# Designing a nanobody against a HicB family nuclease

The target was a putative bacterial RNase H-like HicB family nuclease.

Target sequence: MREWEIQIYWSEEDKLYIADIPELKGFFADGKTRTEAIHNAEIVLAEWLEVAREEGIPIPKVKK

Starting nanobody, numbered sequentially: QWQLVESGGGLVQAGGSLRLSCTASGFDVSINPTGWYRQTAGNEREWVAFIYSTGELFYADSVEGRFTISRDNAKNTVYLQMNSLKPEDTAVYYCAALAVNRETQRARLYWGQGTPVTVSS

The predicted pose of the binder on its target:
């Protein structure tokens, strides 16, 4: 399974932690704590990948 | 409100060329993976071409070498240049984008209404 870097940062505007994946722009999740944001990010990522798999969309390879 | 609007479909002779456009609202083609599907009569939609925010391009084997996907970020538009068209390319072509809905935090593939392409022999 491919692993992308998940970045977590505080958003003063939203008063929430935001989880981004730089290689999957347009992806996001959030949470009241860093732990919640990471957890939600994993759930949304799993759904993102499931949608891509079901629809036949190729997934880019992880590259640094 | 997000939407995807396709244009450029029509009737074309085999061997000809056609360029489809998809203008996005609510999606950002420089961010959201965006591409094209097609559906022939009596069949499921099949993936045709996709472009990711990184610029990485993917094509189905049946169209590679004949079709080219590109984008114009300033116009928030994705294009499909179709060359050397064959009658089997006849289909309704749909623009699609993969996005996370900010309100529900659910990943979804979003679709346009489709633009019909007919390739006559």
């Amino acid at each position: 399974m491919r692993e992308w870097e998940i970045q977590i940062y505080w958003s003063e505007e939203d008063k929430l932690y935001i989880a981004d994946i730089p290689e999957l722009k347009g992806f996001f999740a959030d949470g009241k704590t860093r732990t919640e944001a990471i957890h939600n990010a994993e759930i949304v990522l799993a759904e993102w990948l499931e949608v891509a798999r079901e629809e036949g969309i190729p997934i880019p390879k992880v590259k640094k | 409100q997000w939407q995807l609007v396709e244009s450029g479909g029509g009737l074309v002779q085999a061997g000809g060329s056609l360029r489809l456009s998809c203008t996005a609202s609510g999606f950002d083609v420089s961010i959201n993976p965006t591409g094209w599907y097609r559906q022939t009569a009596g069949n499921e939609r099949e993936w045709v071409a996709f472009i990711y925010s990184t610029g990485e391009l993917f094509y189905a084997d049946s169209v590679e070498g004949r079709f080219t996907i590109s984008r114009d970020n300033a116009k928030n538009t994705v294009y499909l240049q179709m060359n050397s068209l064959k009658p089997e390319d006849t289909a309704v072509y749909y623009c699609a984008a993969l996005a996370v809905n900010r309100e529900t935090q659910r990943a979804r593939l979003y679709w346009g209404q489709g633009t019909p392409v007919t390739v006559s022999s």

All structures and binding outcomes were computed, and none was checked by experiment.

## 1. Q105L/A107V

The predicted effect of Q105L/A107V was strongly positive, and this design became the template. The starting nanobody had no reliable placement. Now, in CDR3, Leu105 lay against target Asn40, Ile43 and Val44, and Val107 against target Phe27, Glu47, Trp48 and Val51. Added hydrophobic surface probably suited this largely nonpolar patch.

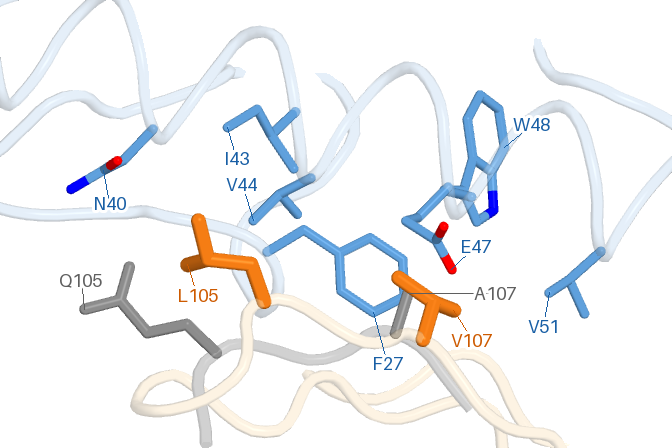
Q105L/A107V, with old side chains gray, new ones orange and target residues, including Phe27, Val44 and Trp48, blue. The close-ups each come from a single predicted structure, whose polar contacts are dashed; only those that persist from model to model count as bonds in the text.

## 2. S53I/V107R

S53I/V107R was expected to hurt greatly. In the template, CDR2 Ser53 touched target Lys25 and Val107 covered the nonpolar patch; the variant could not be placed reliably. Burying a charged arginine there may be costly, though either swap could have been responsible.

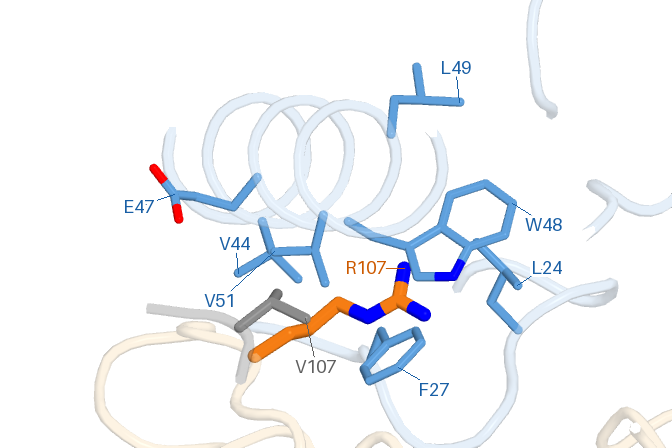
V107R laid onto the template's pose, near target Phe27, Glu47 and Trp48.

## 3. S53N/V107I

S53N/V107I had a negative predicted effect. Binder Asn53 still met target Lys25 and added a hydrogen bond to the target's Pro22 backbone, while Ile107 kept valine's partners. These contacts did not explain the decline.

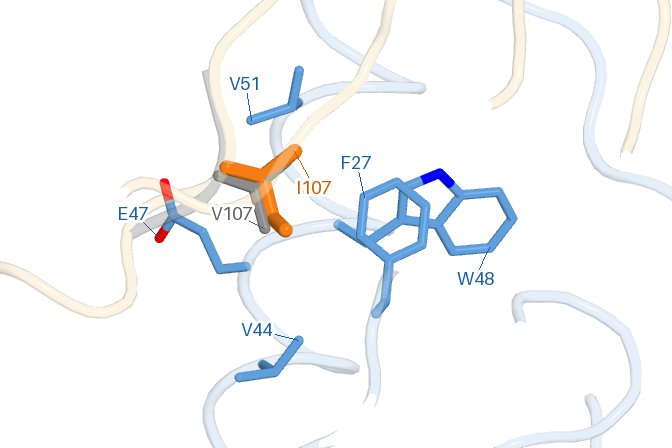
V107I beside target Phe27, Trp48 and Val51.

## 4. L98R/L105Q

For L98R/L105Q, the predicted effect was strongly negative. CDR3 Leu98 had rested on target Ile57, and Leu105 on the helix around target Val44. No dependable complex remained, plausibly because polar groups had replaced hydrophobic contacts.

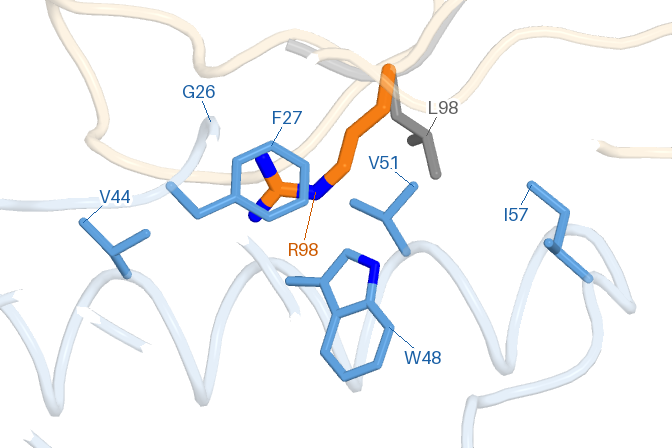
L98R overlaid on the template's pose, near target Trp48, Val51 and Ile57.

## 5. N32T

N32T was expected to hurt. Neither side chain at this CDR1 position touched the target steadily. Binder Leu98 shifted from target Ile57 to Phe27 and Trp48, suggesting an indirect effect.

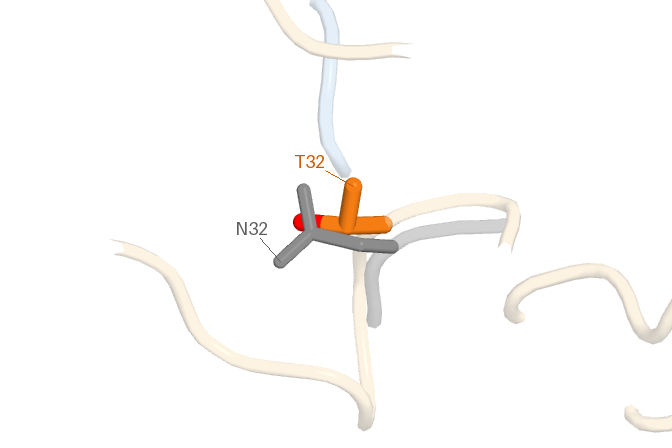
N32T, with no target residue near enough to draw.

## 6. T54N

The predicted effect of T54N was neutral, and the template stayed. CDR2 Thr54 had only grazed target Pro22 and Glu23, and asparagine made no lasting contact, so there was apparently little to lose.

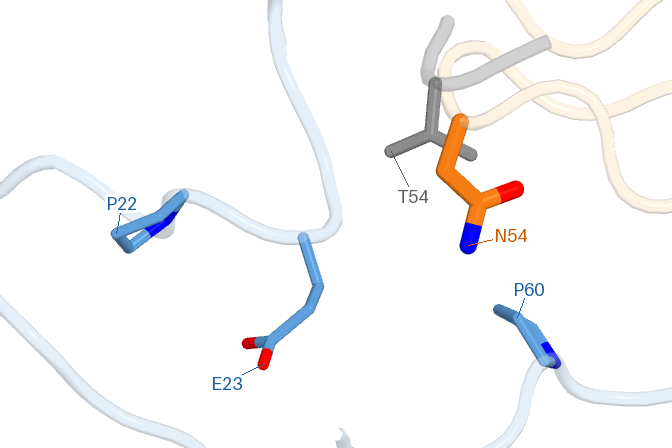
T54N with target Pro22, Glu23 and Pro60.

## 7. F50Y/R106L

F50Y/R106L was expected to hurt severely. CDR2 Phe50 had leaned on target Ile57, and CDR3 Arg106 had formed a salt bridge with target Glu47. The variant's placement became uncertain, perhaps from losing that charge pair or adding a hydroxyl beside a nonpolar residue.

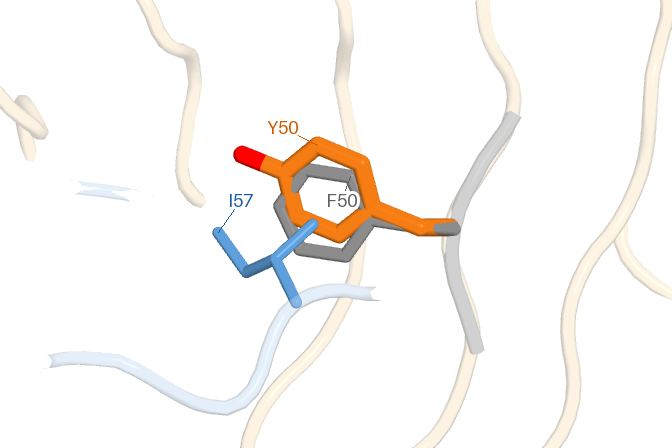
F50Y beside target Ile57.

## 8. P33V

P33V was expected to help greatly and gave the new template. CDR1 Pro33 had contacted target Phe27, whereas valine only brushed target Trp48 and Ile57. Neighbouring binder Asn32, however, now hydrogen-bonded to the target's Lys25 backbone and to Trp48. Removing proline's backbone constraint may have let CDR1 settle more favorably, despite contacts lost elsewhere.

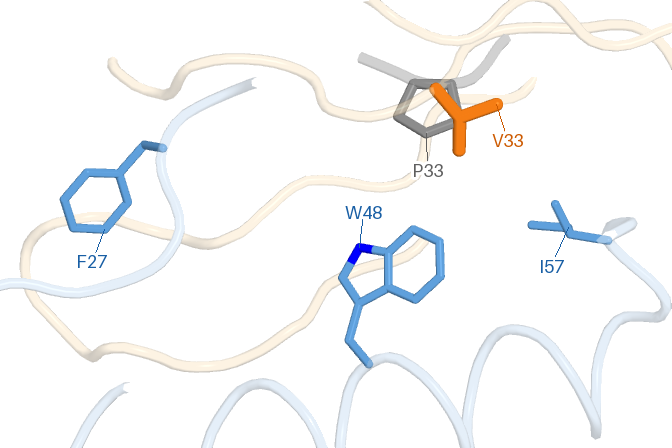
P33V with target Phe27, Trp48 and Ile57.

## 9. N32T/T54N

N32T/T54N had a strongly negative predicted effect. Binder Asn32 had hydrogen-bonded to target Trp48 and the backbone of Leu24, Lys25 and Phe27, while binder Thr54 had come to rest on target Glu23 and Lys25. Changing both left no convincing arrangement, possibly because both positions were now engaged.

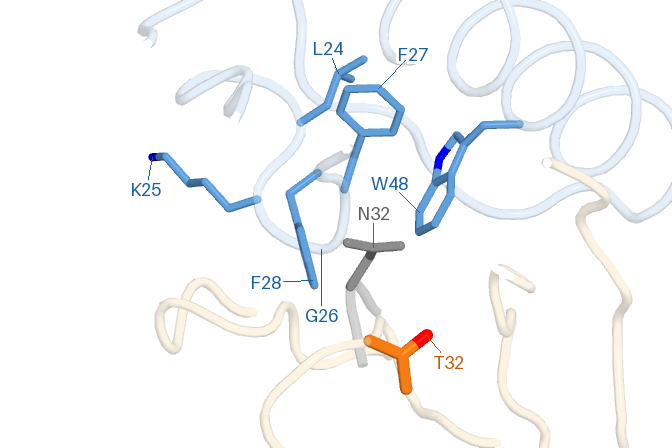
N32T beside target Leu24, Lys25, Phe27 and Trp48.

## 10. N32T/E103A

The predicted effect of N32T/E103A was strongly negative. Binder Thr32 lacked asparagine's hydrogen bonds and only skimmed target Lys25 and Phe27, and the binder's Val107 backbone lost its hydrogen bond to target Glu47. CDR3 position 103 made no steady contact either way, making N32T the likelier, though unproven, cause.

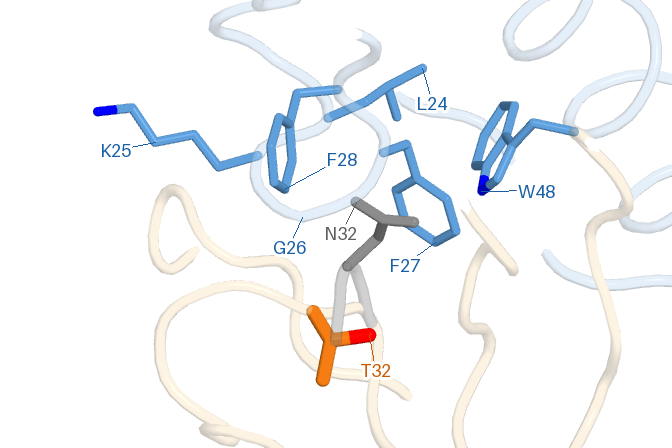
N32T with target Lys25, Phe27 and Trp48.

## 11. T54N/E103A

T54N/E103A was expected to hurt substantially. Binder Asn54 barely reached target Glu23 and Lys25, where threonine had packed, although contacts appeared elsewhere. Looser packing may have mattered, but the contacts did not fully explain so large a loss, and E103A could have acted indirectly.

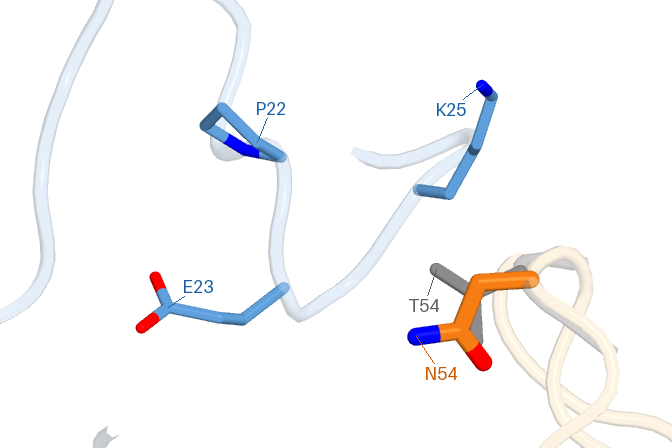
T54N near target Pro22, Glu23 and Lys25.

## 12. N32T/V100I

N32T/V100I had a positive predicted effect, and both swaps entered the template. Binder Thr32 gave up asparagine's bonds to the target backbone, but nestled against target Leu24, Gly26 and Trp48 and kept the Trp48 hydrogen bond. CDR3 Ile100, like valine, met target Phe27 and Val44. Binder Ser30 gained a hydrogen bond to the target's Gly26 backbone, and binder Phe58 reached target Pro60. Since earlier N32T designs had fared poorly, the larger isoleucine may have changed how threonine fitted; V100I was never tested alone.

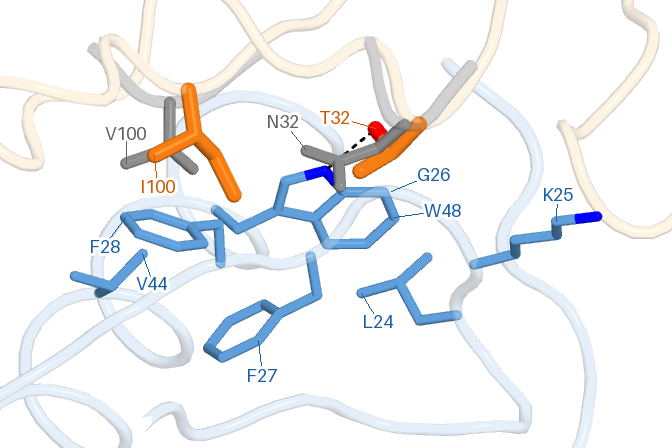
N32T/V100I among target Leu24, Gly26, Phe27, Val44 and Trp48.

## 13. T32N/L105Q

For T32N/L105Q, the predicted effect was strongly negative. Binder Asn32 did not recover its earlier hydrogen bonds and only grazed target Lys25. Binder Gln105 traded leucine's packing against target Phe28, Ala29, Asn40 and Val44 for a hydrogen bond to target Asp30, probably poor compensation.

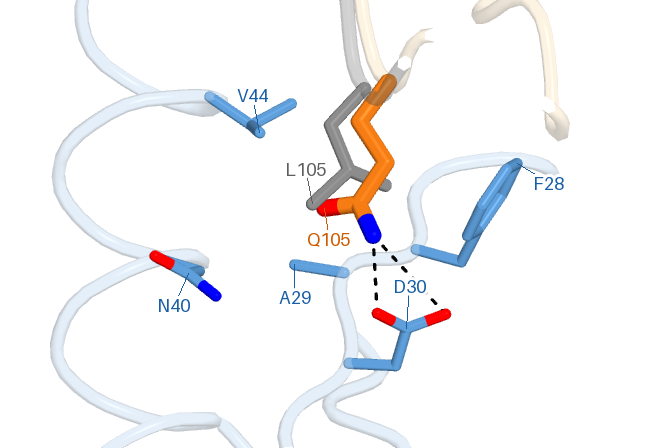
L105Q with target Phe28, Asp30 and Val44.

## 14. F58V/I100L

F58V/I100L was expected to hurt greatly. CDR2 Phe58 had spanned target Pro58 and Pro60, whereas valine scarcely reached Pro58. Binder Leu100 kept isoleucine's partners, but binder Tyr52 lost target Leu24 and Trp48. Aromatic rings pack well against proline, so removing one plausibly contributed.

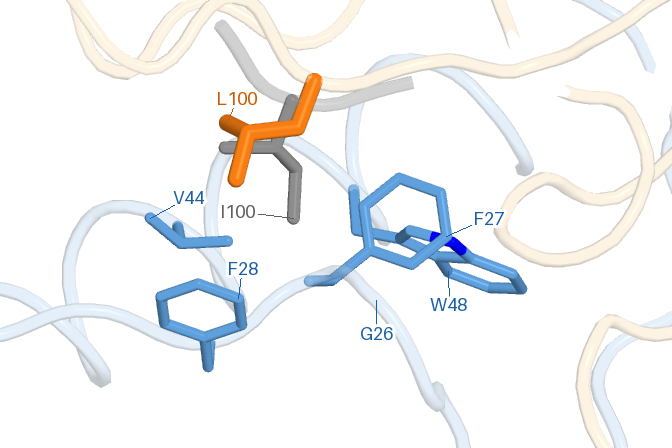
I100L near target Phe27, Val44 and Trp48.

## 15. S53Y

S53Y had a strongly negative predicted effect. Binder Ser53 had sat against target Lys25; with tyrosine, the nanobody had no trustworthy placement. The target loop may leave little room here, consistent with the losses in designs carrying Ile53 or Asn53.

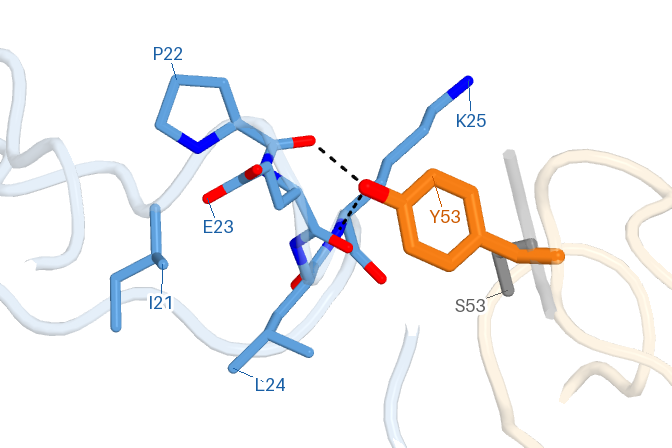
S53Y beside target Ile21 through Lys25.

## 16. L98D/R102N

L98D/R102N was expected to hurt severely. Binder Leu98 had filled a hydrophobic site formed by target Trp48, Val51, Ala52 and Ile57, and CDR3 Arg102 had lain against target Phe28. No reliable complex emerged. Burying aspartate would probably be costly, although the swaps were not separated.

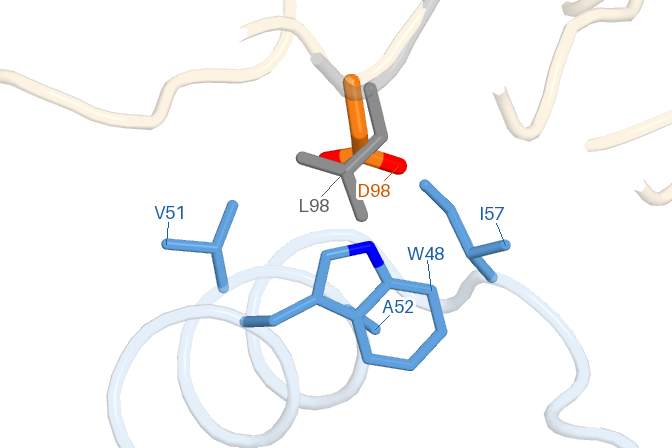
L98D laid onto the template's pose, among target Trp48, Val51, Ala52 and Ile57.

## What the predictions favored

Design 12 was the best overall, carrying N32T/P33V/V100I/Q105L/A107V, with a strongly positive predicted effect relative to the start.

Final sequence: QWQLVESGGGLVQAGGSLRLSCTASGFDVSITVTGWYRQTAGNEREWVAFIYSTGELFYADSVEGRFTISRDNAKNTVYLQMNSLKPEDTAVYYCAALAINRETLRVRLYWGQGTPVTVSS

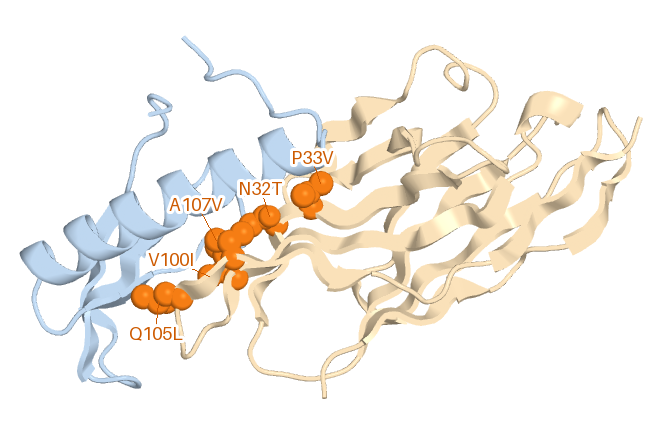
The final complex, with the target pale blue, the binder pale orange and side chains changed from the start as orange spheres.

The predictions favored aliphatic CDR3 side chains, Leu98, Ile100, Leu105 and Val107, over the target surface around Phe27, Val44, Trp48 and Ile57. The binder's aromatic Trp47, Phe50, Tyr52 and Phe58 covered the target loop from Ile57 to Pro60, while binder Arg106 and Arg45 formed salt bridges with target Glu47 and Glu55, respectively.

Near target Lys25 and Gly26, small polar binder residues were favored: Ser30, Thr32, Ser53 and Thr54. Valine was preferred to proline at binder position 33, and Thr32 was favored only alongside Ile100. The predictions argued against bulk at binder position 53 and, from paired swaps, against polar or charged residues at 98, 105 and 107, or giving up Phe58 or Arg106.